A minibinder against a Deinococcus NUDIX domain protein

The starting design was a helical minibinder of 79 residues, set against a NUDIX domain-containing protein from Deinococcus. All structures and binding effects described here were computed, and none was measured.

Target sequence: MIDSTWYTRLTDVPVRQAAGGIVVRWQDDQLWVALTIEHEPERDITALPKGGVEAGESVFQAAVREVEEETGLQHIHLLQAEPLTVEERYGFGKGIWICCTWFVFVTNELKGRQPESKHTLMWTPINSLPEMFWPGERNILRENAKFIIRQAAVSTRPEFWRIPGHRS

Starting binder sequence: SDEEVEELLEELAEAETADEMLEIIERIAKAADLDLQDVVRARLVAQYPGLSPGGDYEEAARRIAELVREAMRRQRRRR

Computed backbone of the complex, before any changes:
């Protein structure tokens, strides 16, 4: 039960940078978004792929790495140059404040390499989101869905819409 | 009052769910005049056991009691 408490900043808590990816894919004239399911003994955790920025990497490099690690998707491309937003909240169980930079990617991959046994890739229509562990991630998707759909529909990147068998 | 806060902390030690703890924390916050920072710290501790396997509400209650007592000591030192 994640409520607004987790989004209220404590001034004496260390800040860490994180990054994640909103990865979208066209299917059946709908835009779908990649979610991860982390399997835990008492419940599954449905969320966007993200993690902490490591020494020596940029926030963008971290976003790409975390998407690959948690979803297995390997052929993703930026939908736009700038990140969509920065989300701030507590890190679960760590006593830190996290600034997570969200990038938007497009892919034609339905299934990448198999992620580590703890995570399962799940595609969902961006306009029909399930319950998600972090209400902030769900709200970011809901509030930006029209923008992301519009950007994905007008993309002129040749590699995206030239892939055989893909209708958009 | 200090007596009211200590009574509430004893009640907190018997809580078995995050929702029970959160209700008691609200009463503690009023009785101890906790600021927002201390309320947020206590609420985060109260919610953690329900979000993890085999959560330990007794440990959470001890942690909250420490936070509350430390907060009250800080408030007295500001005079």
């Amino acid at each position: 039960m994640i409520d607004s408490t987790w989004y209220t900043r404590l001034t004496d808590v260390p800040v860490r940078q994180a990054a994640g990816g909103i990865v979208v894919r066209w299917q059946d004239d709908q835009l779908w978004v990649a979610l991860t399911i982390e399997h835990e003994p008492e419940r599954d955790i449905t969320a966007l792929p993200k993690g902490g920025v490591e020494a020596g990497e940029s926030v963008f490099q971290a976003a790409v790495r975390e998407v690959e690690e948690e979803t297995g998707l390997q052929h993703i491309h930026l939908l736009q140059a700038e990140p969509l937003t920065v989300e701030e909240r507590y890190g679960f169980g760590k006593g830190i404040w996290i600034c997570c930079t969200w990038f938007v990617f497009v892919t034609n991959e339905l299934k990448g390499r198999q992620p580590e046994s703890k995570h399962t890739l799940m595609w969902t229509p961006i306009n029909s989101l399930p319950e998600m562990f972090w209400p902030g991630e769900r709200n970011i998707l809901r509030e930006n869905a029209k923008f992301i759909i519009r950007q994905a529909a007008v993309s002129t990147r040749p590699e995206f819409w030239r892939i055989p068998g893909h209708r958009s | 009052s200090d007596e009211e806060v200590e009574e509430l902390l004893e009640e907190l030690a018997e809580a078995e769910t995050a929702d029970e703890m959160l209700e008691i924390i609200e009463r503690i916050a009023k009785a101890a005049d906790l600021d927002l920072q201390d309320v947020v710290r206590a609420r985060l501790v109260a919610q953690y056991p329900g979000l993890s396997p085999g959560g330990d509400y007794e440990e959470a209650a001890r942690r909250i009691a420490e936070l509350v007592r430390e907060a009250m000591r800080r408030q007295r030192r500001r005079r």

The binder laid its third helix along the target's N-terminal segment. At one end, binder L36 and V40 rested against target T8, while V40, Q37 and R41 gathered around target L10. Binder Q37 also hydrogen-bonded to the backbone of target R9 and T11 and to the T11 side chain, and binder R41 formed a salt bridge with target D12.

In the middle, binder L44 sat against target T5, W6 and Y90. Binder R43 paired with target D3 and hydrogen-bonded to T5, and binder Q47 hydrogen-bonded to target D3 and W6. At the far end, binder Y48 covered target F92 and G93, and binder L51 met target W6, F92 and F133. The backbones of binder L51 and G54 hydrogen-bonded to target R43 and E42, respectively.

Each round put a mutation into the baseline, meaning the best design up to that point, which was initially this one.

1. V39L was predicted to be a strongly affinity-reducing change. Binder V39 lay in the third helix without any persistent target contact, and with leucine there the complex could not be placed reliably. The contacts do not explain this, though the larger side chain may have disturbed the binder's own packing. The starting design remained the baseline.

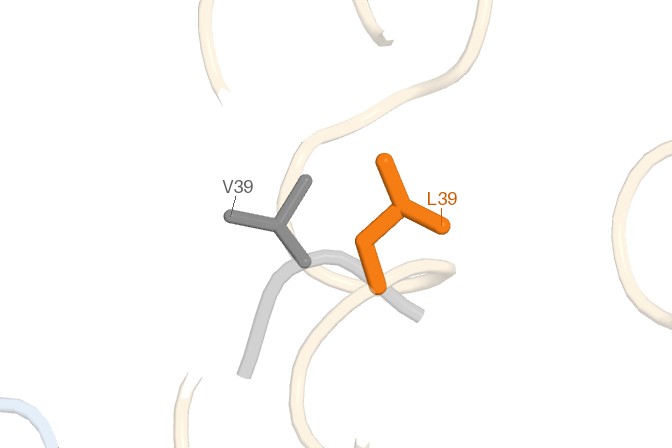
V39L laid onto the earlier design's pose, with no target residue near enough to draw; close-ups show the old side chain in gray, the new one in orange and target residues in blue. Each close-up shows one of several predicted models, with close polar atoms joined by dashes; some don't hold up in repeat predictions, and the text doesn't count them.

2. In the P49A variant, the modelled bond with the target was stronger than in the baseline. Neither proline nor alanine made lasting contact with the target from this spot late in the third helix, but nearby binder Q47 gained a hydrogen bond to the backbone of target M1. Proline lacks the amide hydrogen that a regular helix uses, so replacing it may have let this turn settle more favorably. P49A was carried forward.

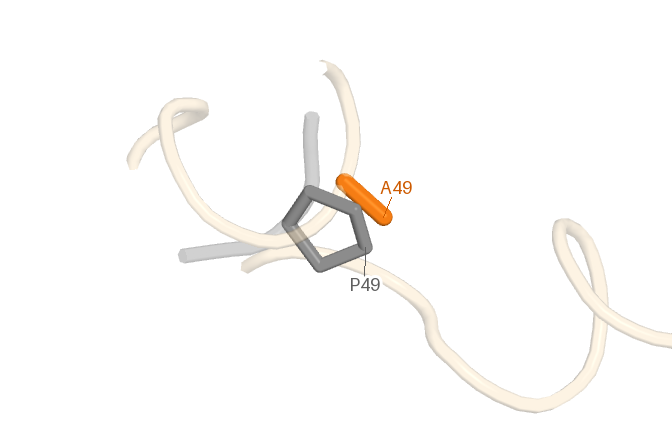
Close-up of P49A, with no target residue close enough to be drawn.

3. With S52T, the binder was predicted to rank above the baseline. In the loop after the third helix, serine had grazed target E42, whereas threonine brushed target F92. Next door, binder L51 gained contact with target I2 and gave up W6 and F133. The branched threonine may have helped by adjusting the loop and reseating L51, since its own contact was marginal. The baseline became P49A/S52T.

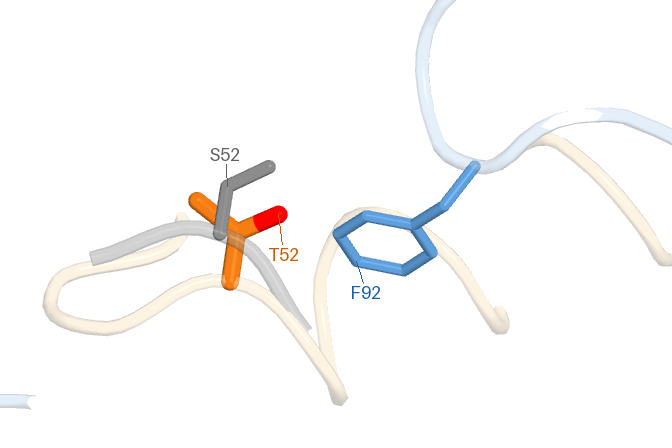
Close-up of S52T with target F92.

4. The Q37H mutation severely compromised predicted affinity for the target. Histidine still leaned on target L10, but glutamine's hydrogen bonds to the R9 and T11 backbone and the T11 side chain were gone. A rigid ring probably could not present a donor and an acceptor where the flexible amide had. Binder L51 regained target W6 and F133, but the mutation was not kept.

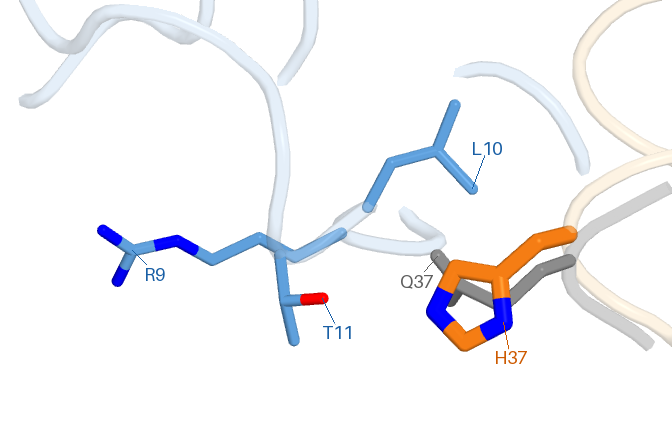
Close-up of Q37H with target R9, L10 and T11.

5. The calculation estimated that Q37D greatly diminished binding. Aspartate preserved the contact with target L10 and the hydrogen bonds to T11, but lost the bond to the R9 backbone, as might be expected of a shorter side chain that cannot donate. The salt bridge from binder R41 to target D12 also disappeared, perhaps disturbed by the added negative charge. Binder L51 traded target M1 for W6 and F133. Glutamine stayed.

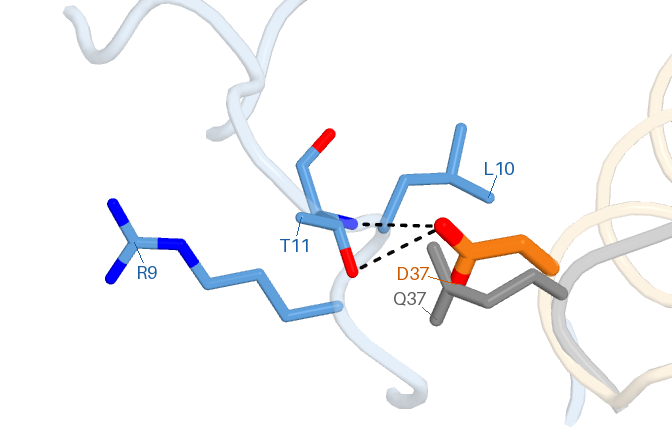
Close-up of Q37D with target R9, L10 and T11.

6. With L51V, binding to the target was expected to be much poorer. The binder's leucine had nestled against target M1, I2 and F92. Valine retained M1 and F92 and picked up W6 and F133, but lost I2 and the backbone hydrogen bond to target R43, while binder Y48 came off target G93. The shorter, beta-branched residue probably shifted the end of the helix, and the baseline was retained.

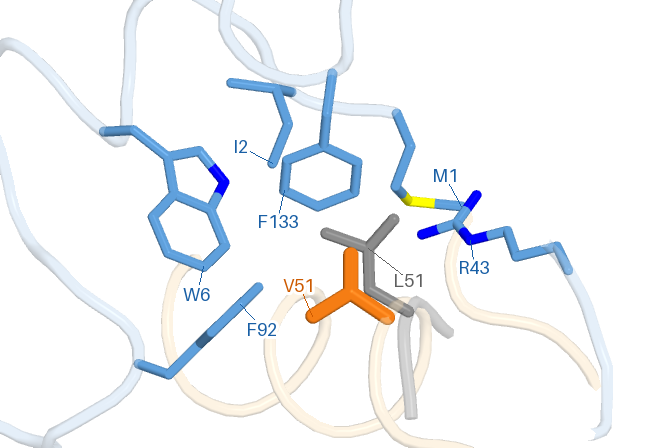
Close-up of L51V with target M1, I2, W6, R43, F92 and F133.

7. For the binder in complex with the target, L44F was computed to be a sharply affinity-reducing change. Leucine had occupied the space bounded by target T5, W6 and Y90 at the center of the interface, and phenylalanine yielded no trustworthy binding arrangement. The site may have been closely fitted to leucine's shape, with no room for a broad, rigid ring. The mutation was discarded.

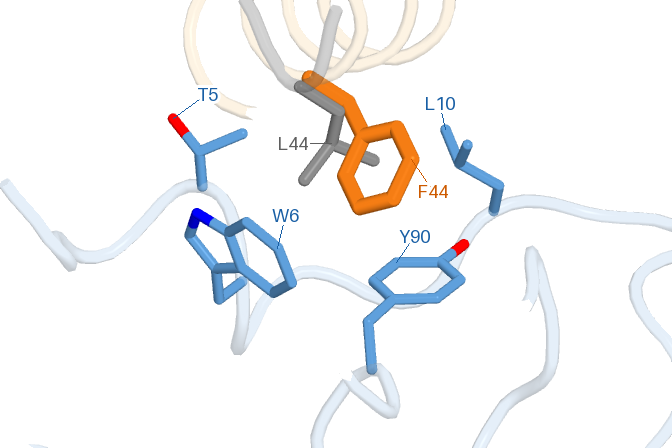
Close-up of L44F with target T5, W6, L10 and Y90.

8. In the R43Y variant, the predicted bond with the target was far weaker than in the baseline. The binder's arginine had supplied a salt bridge to target D3 and a hydrogen bond to T5, whereas tyrosine merely lay against T5. Binder Q47 also lost its bond to the target M1 backbone. Positive charge opposite D3 seemed to help hold the target's N-terminus in place, and arginine was retained.

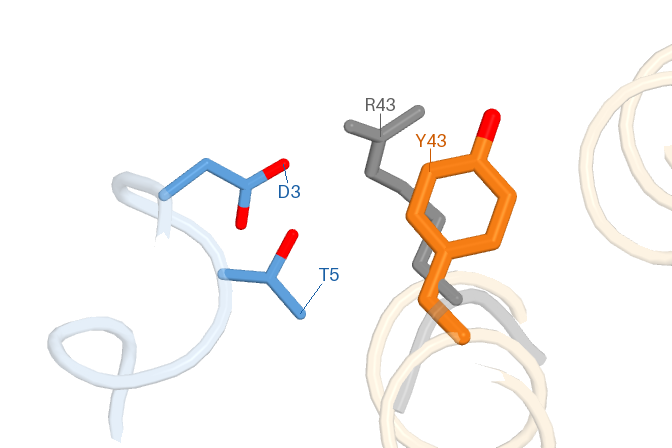
Close-up of R43Y with target D3 and T5.

9. With Q37L, the binder ranked far below the baseline in predicted binding. Leucine maintained the nonpolar contact with target L10 but could make none of glutamine's hydrogen bonds. Farther along, binder Y48 lost target G93 and binder L51 exchanged target M1 for F133. As with histidine, touching L10 was apparently not enough without bonds to the loop around it. The baseline stood.

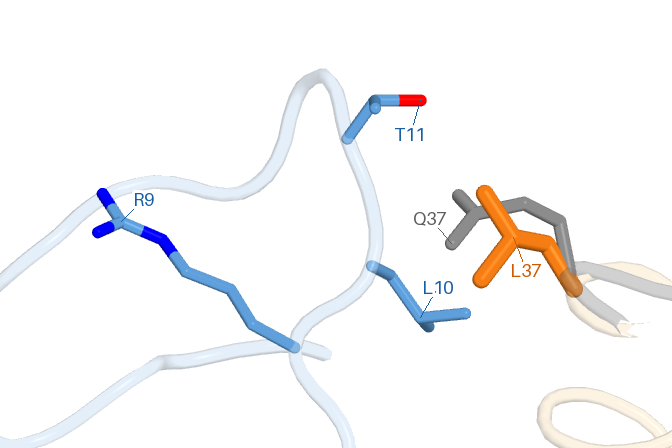
Close-up of Q37L with target R9, L10 and T11.

10. The L36A mutation largely spared predicted affinity for the target. Alanine gave up leucine's contact with target T8, and binder L51 regained target W6. The lost contact lay at the edge of the interface and probably contributed little, perhaps because binder V40 also covered T8. With no clear advantage, the mutation was not carried forward.

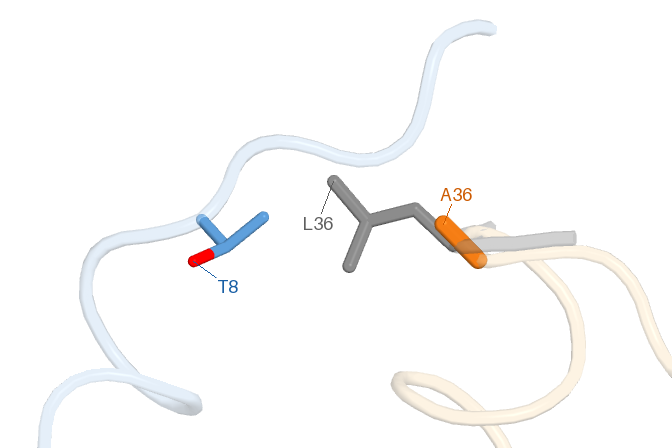
Close-up of L36A with target T8.

11. By the computed estimate, R41H diminished binding drastically. Arginine had laid its long stem against target L10 and its charged tip against D12. Histidine, shorter and mostly neutral, only skimmed target L10, D12, V13 and Y90. Although binder L44 gained target L10, binder Q37 lost both L10 and its bond to the T11 backbone, suggesting that arginine also supported its neighbor's hold. The baseline was unchanged.

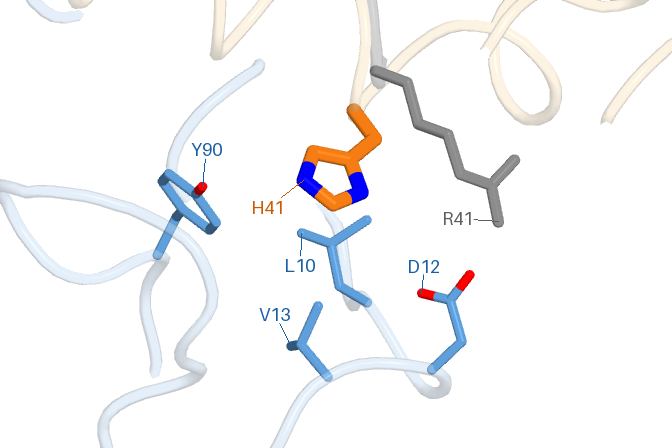
Close-up of R41H with target L10, D12, V13 and Y90.

12. With Y48V in place, predicted binding was far poorer. Tyrosine had spread its ring across target F92 and G93, and the valine variant found no dependable position on the target. Glycine leaves backbone exposed for a flat ring to lie against, and a short, branched side chain presumably could not cover that surface. Tyrosine stayed.

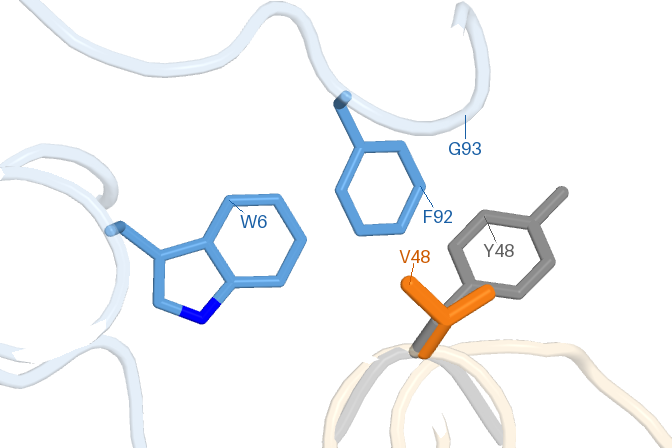
Y48V laid onto the earlier design's pose, with target W6, F92 and G93.

13. Q37W was modelled as a heavily affinity-reducing change. Where glutamine had bonded to the target loop from R9 to T11, tryptophan left the placement of the whole binder uncertain. Like the other replacements here, it probably could not reproduce the amide's hydrogen bonding, and its bulk may have added crowding. It was dropped.

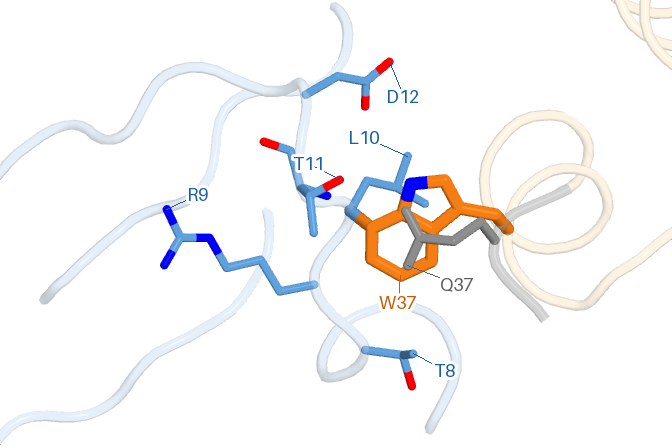
Close-up of Q37W with target T8, R9, L10, T11 and D12.

14. In the L44V variant, the computed bond with the target was much weaker than in the baseline. Valine still reached target W6 and Y90 but lost T5. It probably underfilled the site, and it is also less favorable in a helix. Taken with the phenylalanine result, this suggested a need for leucine's particular size and shape, and leucine remained.

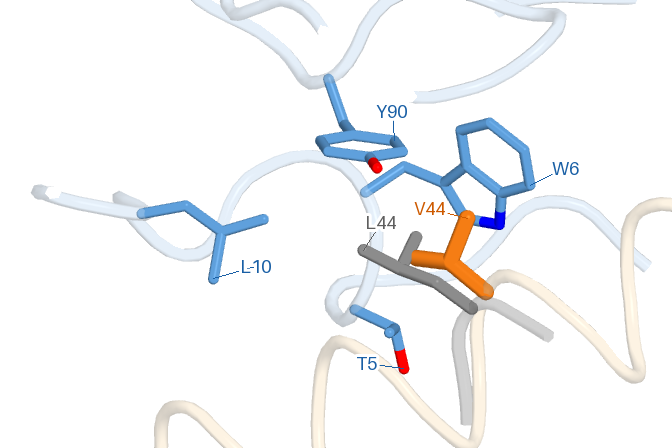
Close-up of L44V with target T5, W6, L10 and Y90.

15. With V40D, the binder was predicted to rank far below the baseline. Valine had been tucked among target T5, T8 and L10, and no convincing complex emerged with aspartate. Burying a carboxylate against leucine and threonine methyl groups would likely mean stripping its water without offering a countercharge. The mutation was not adopted.

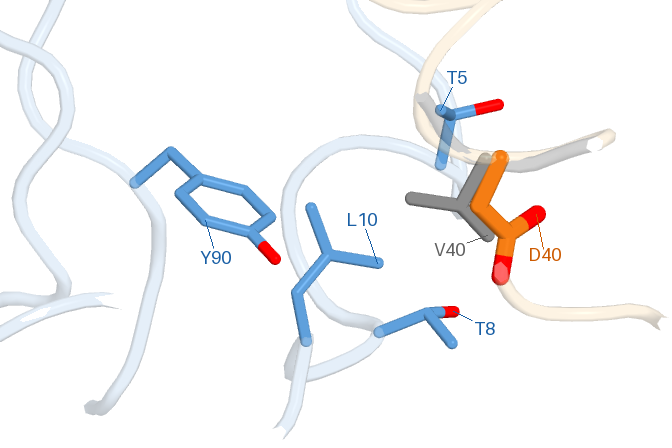
V40D laid onto the earlier design's pose, with target T5, T8, L10 and Y90.

16. The R41N mutation badly compromised predicted affinity, and the binder could no longer be positioned with any certainty. Asparagine had neither the length that arginine laid along target L10 nor the charge that paired with D12. Histidine had much the same shortcomings, so reach and charge may both have mattered. Arginine was kept.

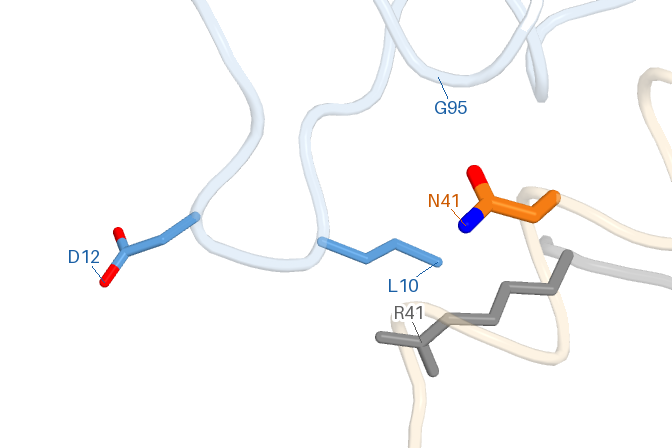
Close-up of R41N with target L10, D12 and G95.

17. The model estimated that A18E did not appreciably change binding. In the binder's second helix, alanine had made no sustained target contact, and glutamate only grazed target M1. The position seemed too peripheral for this substitution to matter, and the baseline stayed as it was.

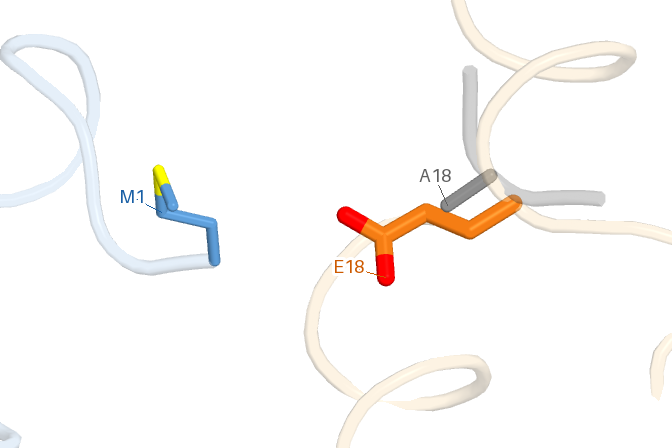
Close-up of A18E with target M1.

The best design overall was P49A/S52T, which had a confidently modelled interface and was predicted to bind far better than the start.

Final binder sequence: SDEEVEELLEELAEAETADEMLEIIERIAKAADLDLQDVVRARLVAQYAGLTPGGDYEEAARRIAELVREAMRRQRRRR

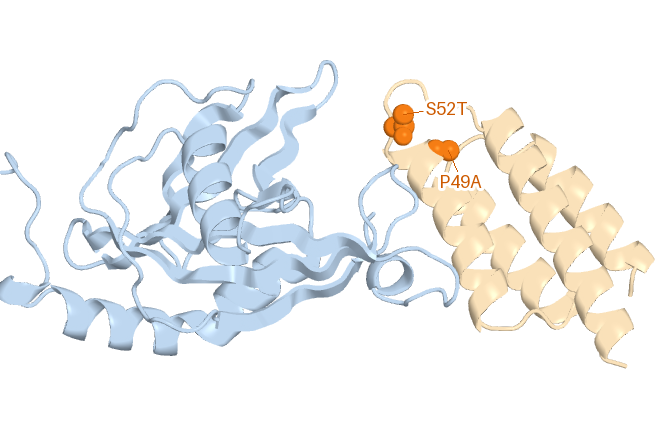
The whole final complex, with the target in pale blue, the binder in pale orange and the side chains that differ from the start as orange spheres.

For this target, the predictions favored a helix with closely fitted hydrophobic side chains. These were binder V40 against target T5, T8 and L10, L44 against T5, W6 and Y90, an aromatic Y48 over F92 and G93, and L51 against M1, I2 and F92. Beside them, the predictions favored glutamine at binder position 37 for the target's R9 to T11 loop, and arginines at 41 and 43 for target D12 and D3. Binder Q47 bonded to the target's N-terminal segment but was never varied, while positions 18 and 36 tolerated the substitutions tried.

The predicted gains came from beside the main contacts, with alanine in place of proline at binder position 49 and threonine at 52. The predictions argued against replacing Q37 or either arginine, burying an acid at 40, resizing 44, shortening 48 or 51, and enlarging 39, even though it made no lasting contact with the target.